# Designing a minibinder for a dual specificity protein phosphatase

The target is a dual specificity protein phosphatase from Entomobryomorpha.

Target sequence: MYTRRFGTGTTKEDLREIVKEGWCPPRNSYDEVYPGILLGDATTALSVRRLVSEGVTHILNAAMACSDCESKDICGTCVLTKPSYYSHSGIQFKGVQAHDEKRFPIYRNFEESTKFIDDALKKGGIVYVHCQQGISRSATLIIAYLMMKKSMSAKEAVRTVRKRRPIFPNDGFFEQLCDLELRYRNHRVYA

Starting binder sequence: MSREFRQAKEYALWALKKHASDSEMERLERANSAEELLRVFDELRRRYGLSESSYEQLEDLLED

A model of the two together, with the target as the first chain:
Amino acid sequence: MYTRRFGTGTTKEDLREIVKEGWCPPRNSYDEVYPGILLGDATTALSVRRLVSEGVTHILNAAMACSDCESKDICGTCVLTKPSYYSHSGIQFKGVQAHDEKRFPIYRNFEESTKFIDDALKKGGIVYVHCQQGISRSATLIIAYLMMKKSMSAKEAVRTVRKRRPIFPNDGFFEQLCDLELRYRNHRVYA
Amino acid sequence: MSREFRQAKEYALWALKKHASDSEMERLERANSAEELLRVFDELRRRYGLSESSYEQLEDLLED
Repeated sequence: MYTRRFGTGTTKEDLREIVKEGWCPPRNSYDEVYPGILLGDATTALSVRRLVSEGVTHILNAAMACSDCESKDICGTCVLTKPSYYSHSGIQFKGVQAHDEKRFPIYRNFEESTKFIDDALKKGGIVYVHCQQGISRSATLIIAYLMMKKSMSAKEAVRTVRKRRPIFPNDGFFEQLCDLELRYRNHRVYA
Repeated sequence: MSREFRQAKEYALWALKKHASDSEMERLERANSAEELLRVFDELRRRYGLSESSYEQLEDLLED
């Protein structure tokens, strides 16, 4: 639901225009979208050898299947990895059970995903953040990280990621990023 | 054909390339209108469990 007051800042339409300009499908399974952060699809996520060769130390699965996955119609959007998939490689795992749906409350995952990414980078590691196709759920979590930990506006964060990979978050995710920005703008005003 | 239509067709083909059969992909390639592309895409994305958001993204690319 869009609740932004008149004249207060970034709209979901603003963010959609940034991603839509000259959009073409990703050419690579993954791209480095910020120092130490790889954004990608399930193909590389399922290749432990490829992850190790890229120096990946942490992986965040933004499309982890949940026990409540009730419809075969959305099974094509889940990636079925678990911590055990990576355990003998030493890669640290975090799963987020998100659906690529505009009504899905992905904002509930921002704090824990951001902490995981931030912890990885503080250790000098490389984090692979993915969903099925690497354009919506995983992109949104990286954008939230950039806003929360690097003090970027929503537009700055979206541009940063879009410059490296043709992302396309859904409109509900754009809306939730705008709400995140408004919360942080109000916090800075009072601090 | 318009730049928007070509862009949208590229999206549709990319979104389904790991799922759809060769004949299904040919149906997408032969689509000559926004209406036909959306109809074929919606059928295939439902078959293979792609989200409703994928359809909305295709719509976004087809028209301003």

All structures and binding effects here are computed predictions, with nothing measured in a laboratory.

## Helix 4 and the binder's tail

Problem: The binder's Glu56, in helix 4, forms a salt bridge with the target's Lys102. Which way does predicted affinity move with E56W?

Solution: Downward. Trp56 still lies against Lys102 but cannot pair with its charge, which probably explains the loss.

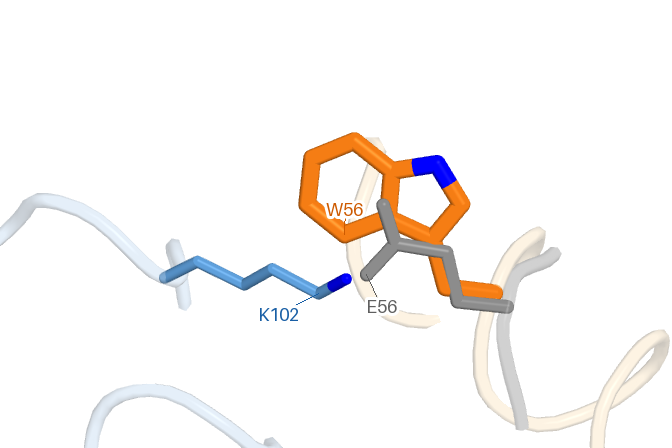
E56W beside the target's Lys102, with the old side chain gray, the new one orange and target residues blue. These views use one predicted model apiece and draw its polar contacts as dashes; the description keeps to bonds found in a majority of the models.

Problem: The binder's Ser53 hydrogen-bonds to the backbone of the target's Asp100, while Glu56 pairs with target Lys102. Is predicted binding gained or reduced with S53Y/E56W?

Solution: Greatly reduced. Tyr53 leaves Asp100 for the target's Asn170 and Asp171, and Trp56 only grazes Lys102. The drop exceeds that of E56W alone, suggesting that tyrosine is too bulky for the serine's place.

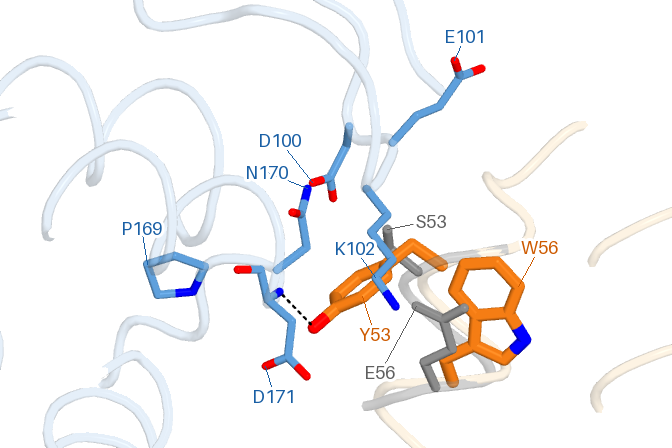
S53Y/E56W with the target's Asp100, Lys102, Asn170 and Asp171.

Problem: E56I/D64S replaces the binder's partner for target Lys102 and its last residue, which just brushes target Lys20. What verdict would you give it?

Solution: Unfavourable; predicted binding goes down. Ile56 has no lasting contact, and Ser64 remains peripheral. The missing salt bridge is again a likely cause, although neither mutation is tried alone.

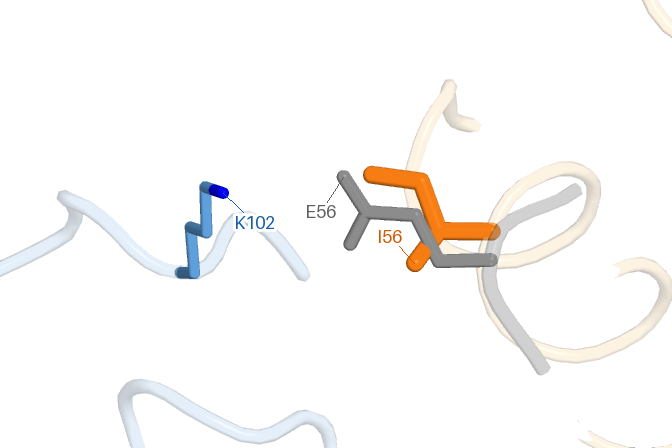
E56I near the target's Lys102.

Problem: The binder's Asp60 forms a salt bridge with target Arg16 and a backbone hydrogen bond to Lys20, and sits near the target's negative Asp171. Does D60I lose or gain predicted affinity?

Solution: It gains, and becomes the running best. Ile60 keeps the backbone bond and nestles against the target's Arg16, Lys20 and Phe168, while binder Glu63 adds a backbone bond to Lys20. Nonpolar contact and relief from charge repulsion apparently outweigh the lost salt bridge.

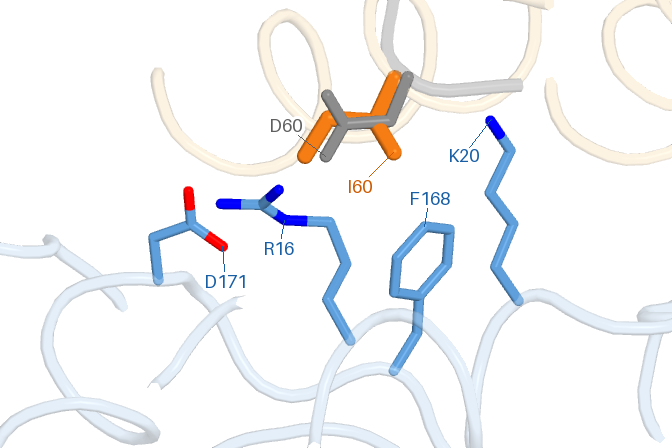
D60I among the target's Arg16, Lys20, Phe168 and Asp171.

Problem: The binder's Asp64 only skims target Lys20. Would D64N be expected to bind better or worse than the running best?

Solution: Neither; about the same. Asn64 is equally marginal, so the side-chain charge seems to matter little here. Asp64 stays.

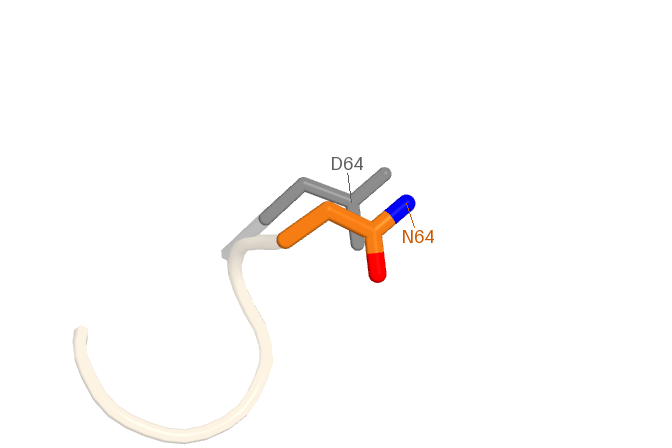
D64N, with no target residue close enough to be drawn.

## Helices 1 and 4 around the target's Gln133 and Phe168

Problem: The binder's Trp14, in helix 1, rests on the target's Trp23, Pro25, Pro26, Gln133 and Ile135. Its loop residue Lys18 forms a salt bridge with target Asp41 and a hydrogen bond with Thr43. Does W14F/K18F hurt predicted binding?

Solution: No, it is essentially unchanged, and neither mutation is kept. Phe14 retains the patch except Trp23 and adds a backbone bond to Gln133. Phe18 trades its polar partners for contact with target Gln132 and Gln133. These and other shifts may cancel out.

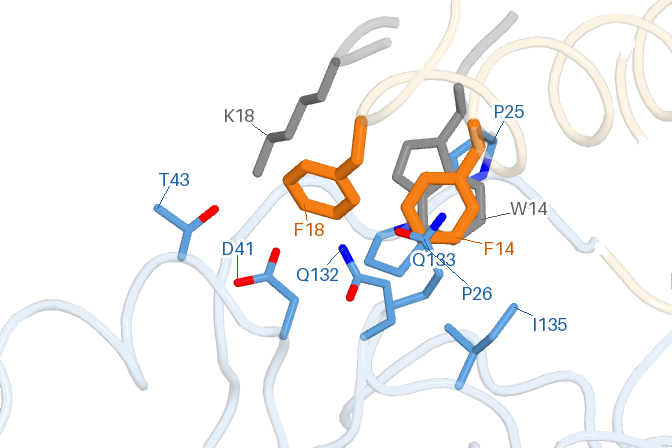
W14F/K18F with the target's Pro25, Pro26, Asp41, Thr43, Gln132, Gln133 and Ile135.

Problem: The binder's Gln57 lies against target Phe168 and hydrogen-bonds to its backbone, while Asp64 brushes Lys20. Which way does predicted affinity move with Q57N/D64F?

Solution: Nowhere; it stays put, as does the running best. The shorter Asn57 touches Phe168 without the hydrogen bond, and Phe64 finds no partner. Binder residues 60 and 63 also lose their backbone bonds to Lys20. The contacts do not explain why these losses are tolerated.

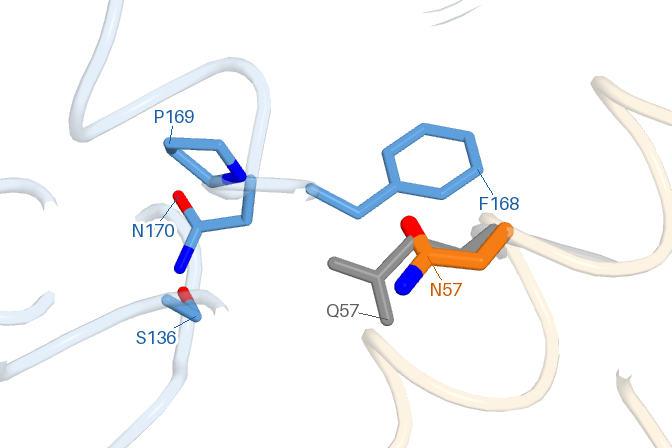
Q57N near the target's Ser136, Phe168, Pro169 and Asn170.

Problem: The binder's Gln57 engages target Phe168, whereas neighbouring Leu58 has no regular contact with the target. Is predicted binding gained or reduced with Q57R/L58V?

Solution: Gained, and both mutations join D60I in the running best. Arg57 preserves the Phe168 interactions and adds a salt bridge to the target's Asp100, a hydrogen bond to Ser136 and contact with Ile135. Val58 stays off the interface. Arginine's reach and charge offer a plausible explanation, though this design does not separate the mutations.

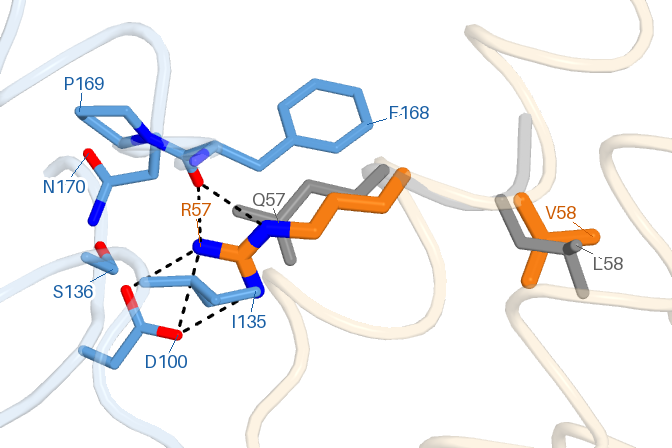
Q57R/L58V with the target's Asp100, Ile135, Ser136 and Phe168.

## Helix 1 and the loop after it

Problem: The binder's Trp14 now covers the target's Pro25, Pro26, Gln133 and Ile135, and its loop residue Ser21 has no stable partner there. What verdict would you give W14F/S21T?

Solution: Neutral; predicted binding is flat, so the pair is set aside. Phe14 covers the same residues and bonds to Gln133 through its backbone, Thr21 stays clear, and binder Arg57 slips off Ile135. A smaller aromatic ring seems sufficient for this patch.

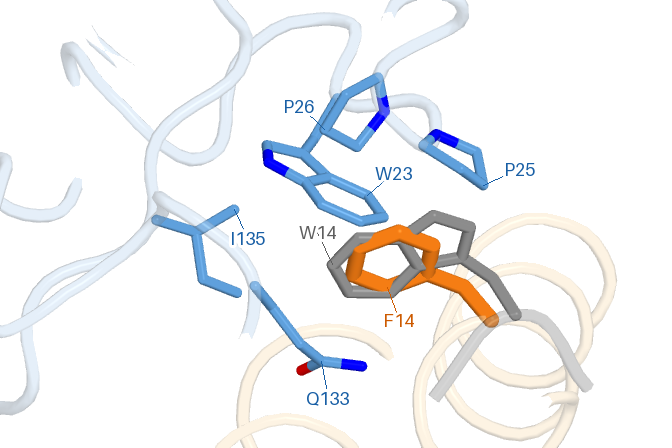
W14F with the target's Trp23, Pro25, Pro26, Gln133 and Ile135.

Problem: The binder's Tyr11 leans on target Trp23. Does Y11F lose or gain predicted affinity relative to the running best?

Solution: Neither, and Tyr11 remains. Phe11 makes the same contact, suggesting that the hydroxyl contributes little.

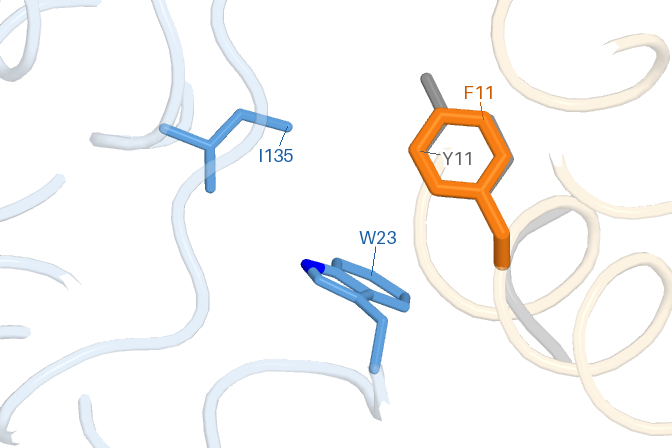
Y11F beside the target's Trp23 and Ile135.

Problem: The binder's Lys18 hydrogen-bonds to target Thr43. Would K18F be expected to bind better or worse?

Solution: About the same, so Lys18 stays. Phe18 makes no persistent contact. The lost bond appears dispensable, perhaps because water can replace it.

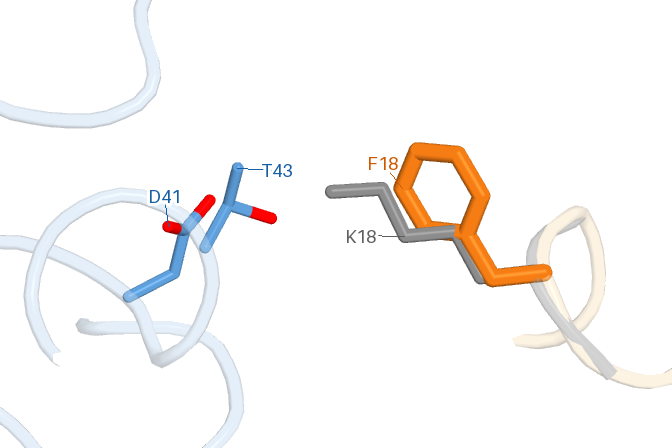
K18F near the target's Asp41 and Thr43.

Problem: The binder's Tyr11 meets target Trp23, and Trp14 spans Pro25, Pro26, Gln133 and Ile135. Does Y11F/W14F hurt predicted binding?

Solution: No, it is essentially unchanged, and the running best stands. Both phenylalanines keep those contacts, with Phe14 again bonding to Gln133. Binder His19 gains target Gly76 while Arg57 loses Ile135. The aromatic swaps appear conservative even in combination.

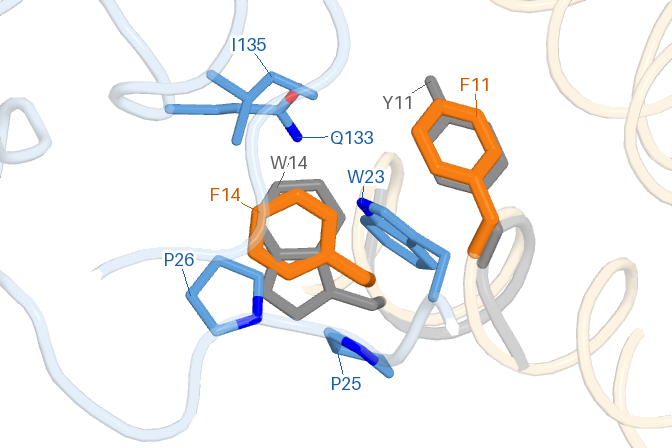
Y11F/W14F with the target's Trp23, Pro25, Pro26, Gln133 and Ile135.

Problem: The binder's Glu10 touches target Pro25, and the backbone of Ala15 hydrogen-bonds to target Gln133. Which way does predicted affinity move with E10D/A15M?

Solution: It holds level, and neither mutation carries forward. Asp10 still reaches Pro25, Met15 lies against Gln133 without the hydrogen bond, and binder Arg57 loses Ile135. The methionine's contact may offset the losses.

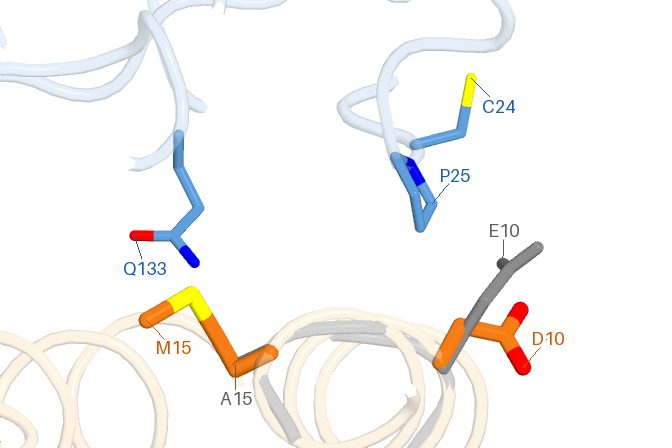
E10D/A15M with the target's Cys24, Pro25 and Gln133.

## Helix 4, its preceding loop and helix 1

Problem: The binder's Tyr11 contacts target Trp23, while Arg57 links the target's Asp100, Ile135, Ser136 and Phe168. Is predicted binding gained or reduced with Y11I/R57G?

Solution: Sharply reduced. The binder can no longer be placed reliably on the target, so no new contacts can be described. Glycine removes the arginine side chain and may loosen helix 4, while isoleucine removes an aromatic ring. Either or both could be responsible.

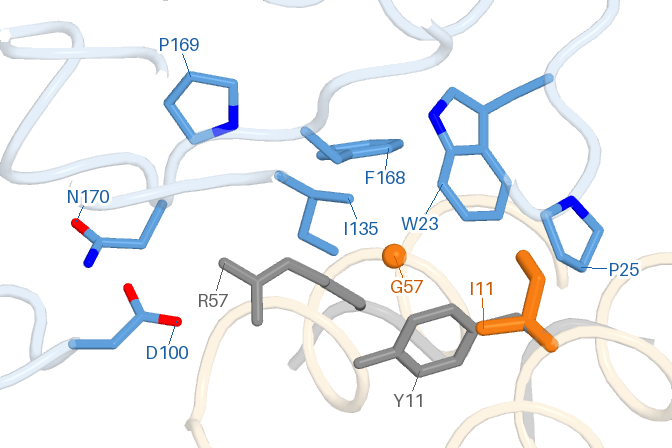
Y11I/R57G with the target's Trp23, Asp100, Ile135 and Phe168.

Problem: The binder's loop residue Gly49 grazes the target's Gly76 and Thr77, and Leu61 in helix 4 sits against target Phe168. What verdict would you give G49S/L61D?

Solution: Strongly unfavourable; predicted binding falls a long way. Ser49 remains at the fringe. Asp61 forms a salt bridge with target Lys20 but abandons Phe168, and binder Ile60 also loses Phe168 and its bond to Lys20. A charge probably disrupts this nonpolar cluster, although replacing the flexible glycine could contribute.

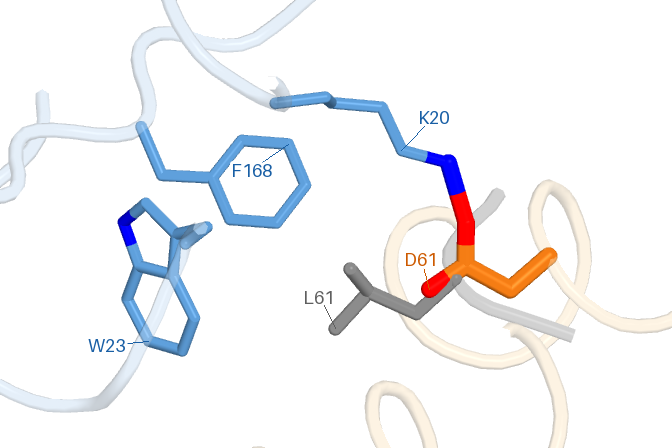
L61D among the target's Lys20, Trp23 and Phe168.

Problem: The binder's Ser51, in the loop before helix 4, hydrogen-bonds to the side chain and backbone of target Asp100. Does S51L lose or gain predicted affinity?

Solution: Neither, so Ser51 is retained. Leu51 settles against the target's Thr77 and Glu101, and binder Ser53 picks up a further bond to Asp100, which may compensate.

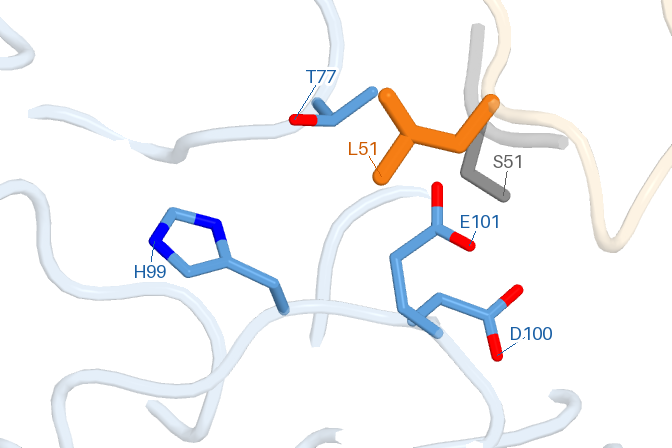
S51L with the target's Thr77, His99, Asp100 and Glu101.

Problem: The binder's Lys18 bonds to target Thr43, and Arg57 engages the target's Asp100, Ile135, Ser136 and Phe168. Would K18N/R57Q be expected to bind better or worse than the running best?

Solution: Worse. Asn18 has no consistent contact, and Gln57 keeps only Phe168. Because K18F alone is neutral and Val58 is still present, the loss points to Arg57 as the likely source of the Q57R/L58V gain.

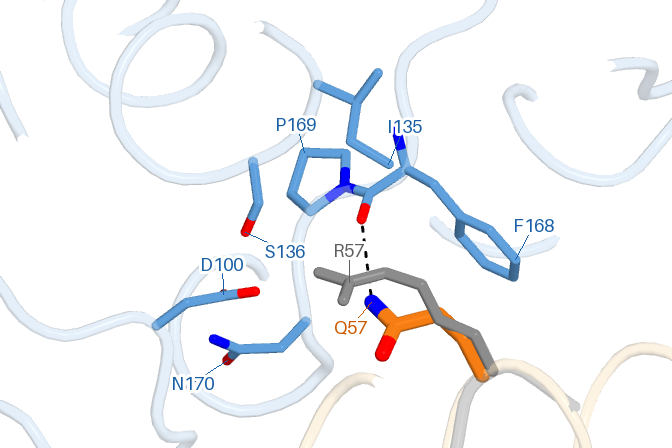
R57Q with the target's Asp100, Ile135, Ser136 and Phe168.

## What this target wants from a binder

The best design overall carries Q57R/L58V/D60I. It is predicted to bind better than the starting design, with a confidently modelled interface.

Final binder sequence: MSREFRQAKEYALWALKKHASDSEMERLERANSAEELLRVFDELRRRYGLSESSYERVEILLED

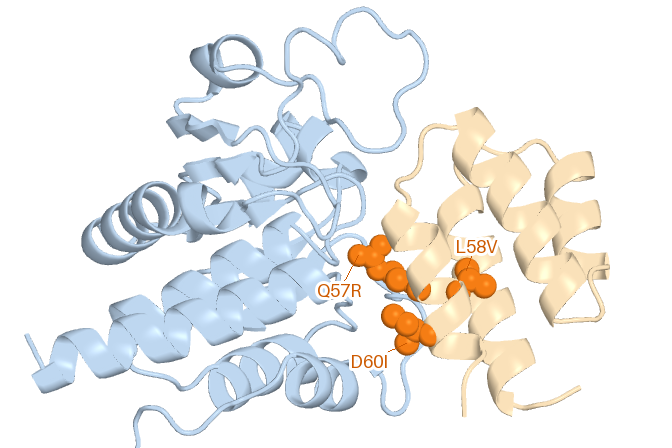
The final complex, with the target pale blue, the binder pale orange and side chains that differ from the start as orange spheres.

On the binder's helix 4, the predictions favour a long, positive arginine at 57, reaching the target's Asp100, Ser136 and Phe168. They favour nonpolar side chains at 60 and 61 against Phe168, an acidic residue at 56 opposite Lys102, and a small polar one at 53 beside Asp100.

On helix 1, they support aromatic rings at 11, facing target Trp23, and at 14, over Pro25, Pro26, Gln133 and Ile135. Phenylalanine serves about as well at both. Binder positions 10, 15, 18, 21, 51 and 64 tolerate some substitutions without a predicted gain.

The predictions argue against giving up the charge at 56 and, with less certainty because these mutations come in pairs, against bulk at 53, glycine or glutamine in place of Arg57, and an acid at 61. A salt bridge is not automatically an asset: beside the target's Phe168, modelled binding is better with nonpolar contact.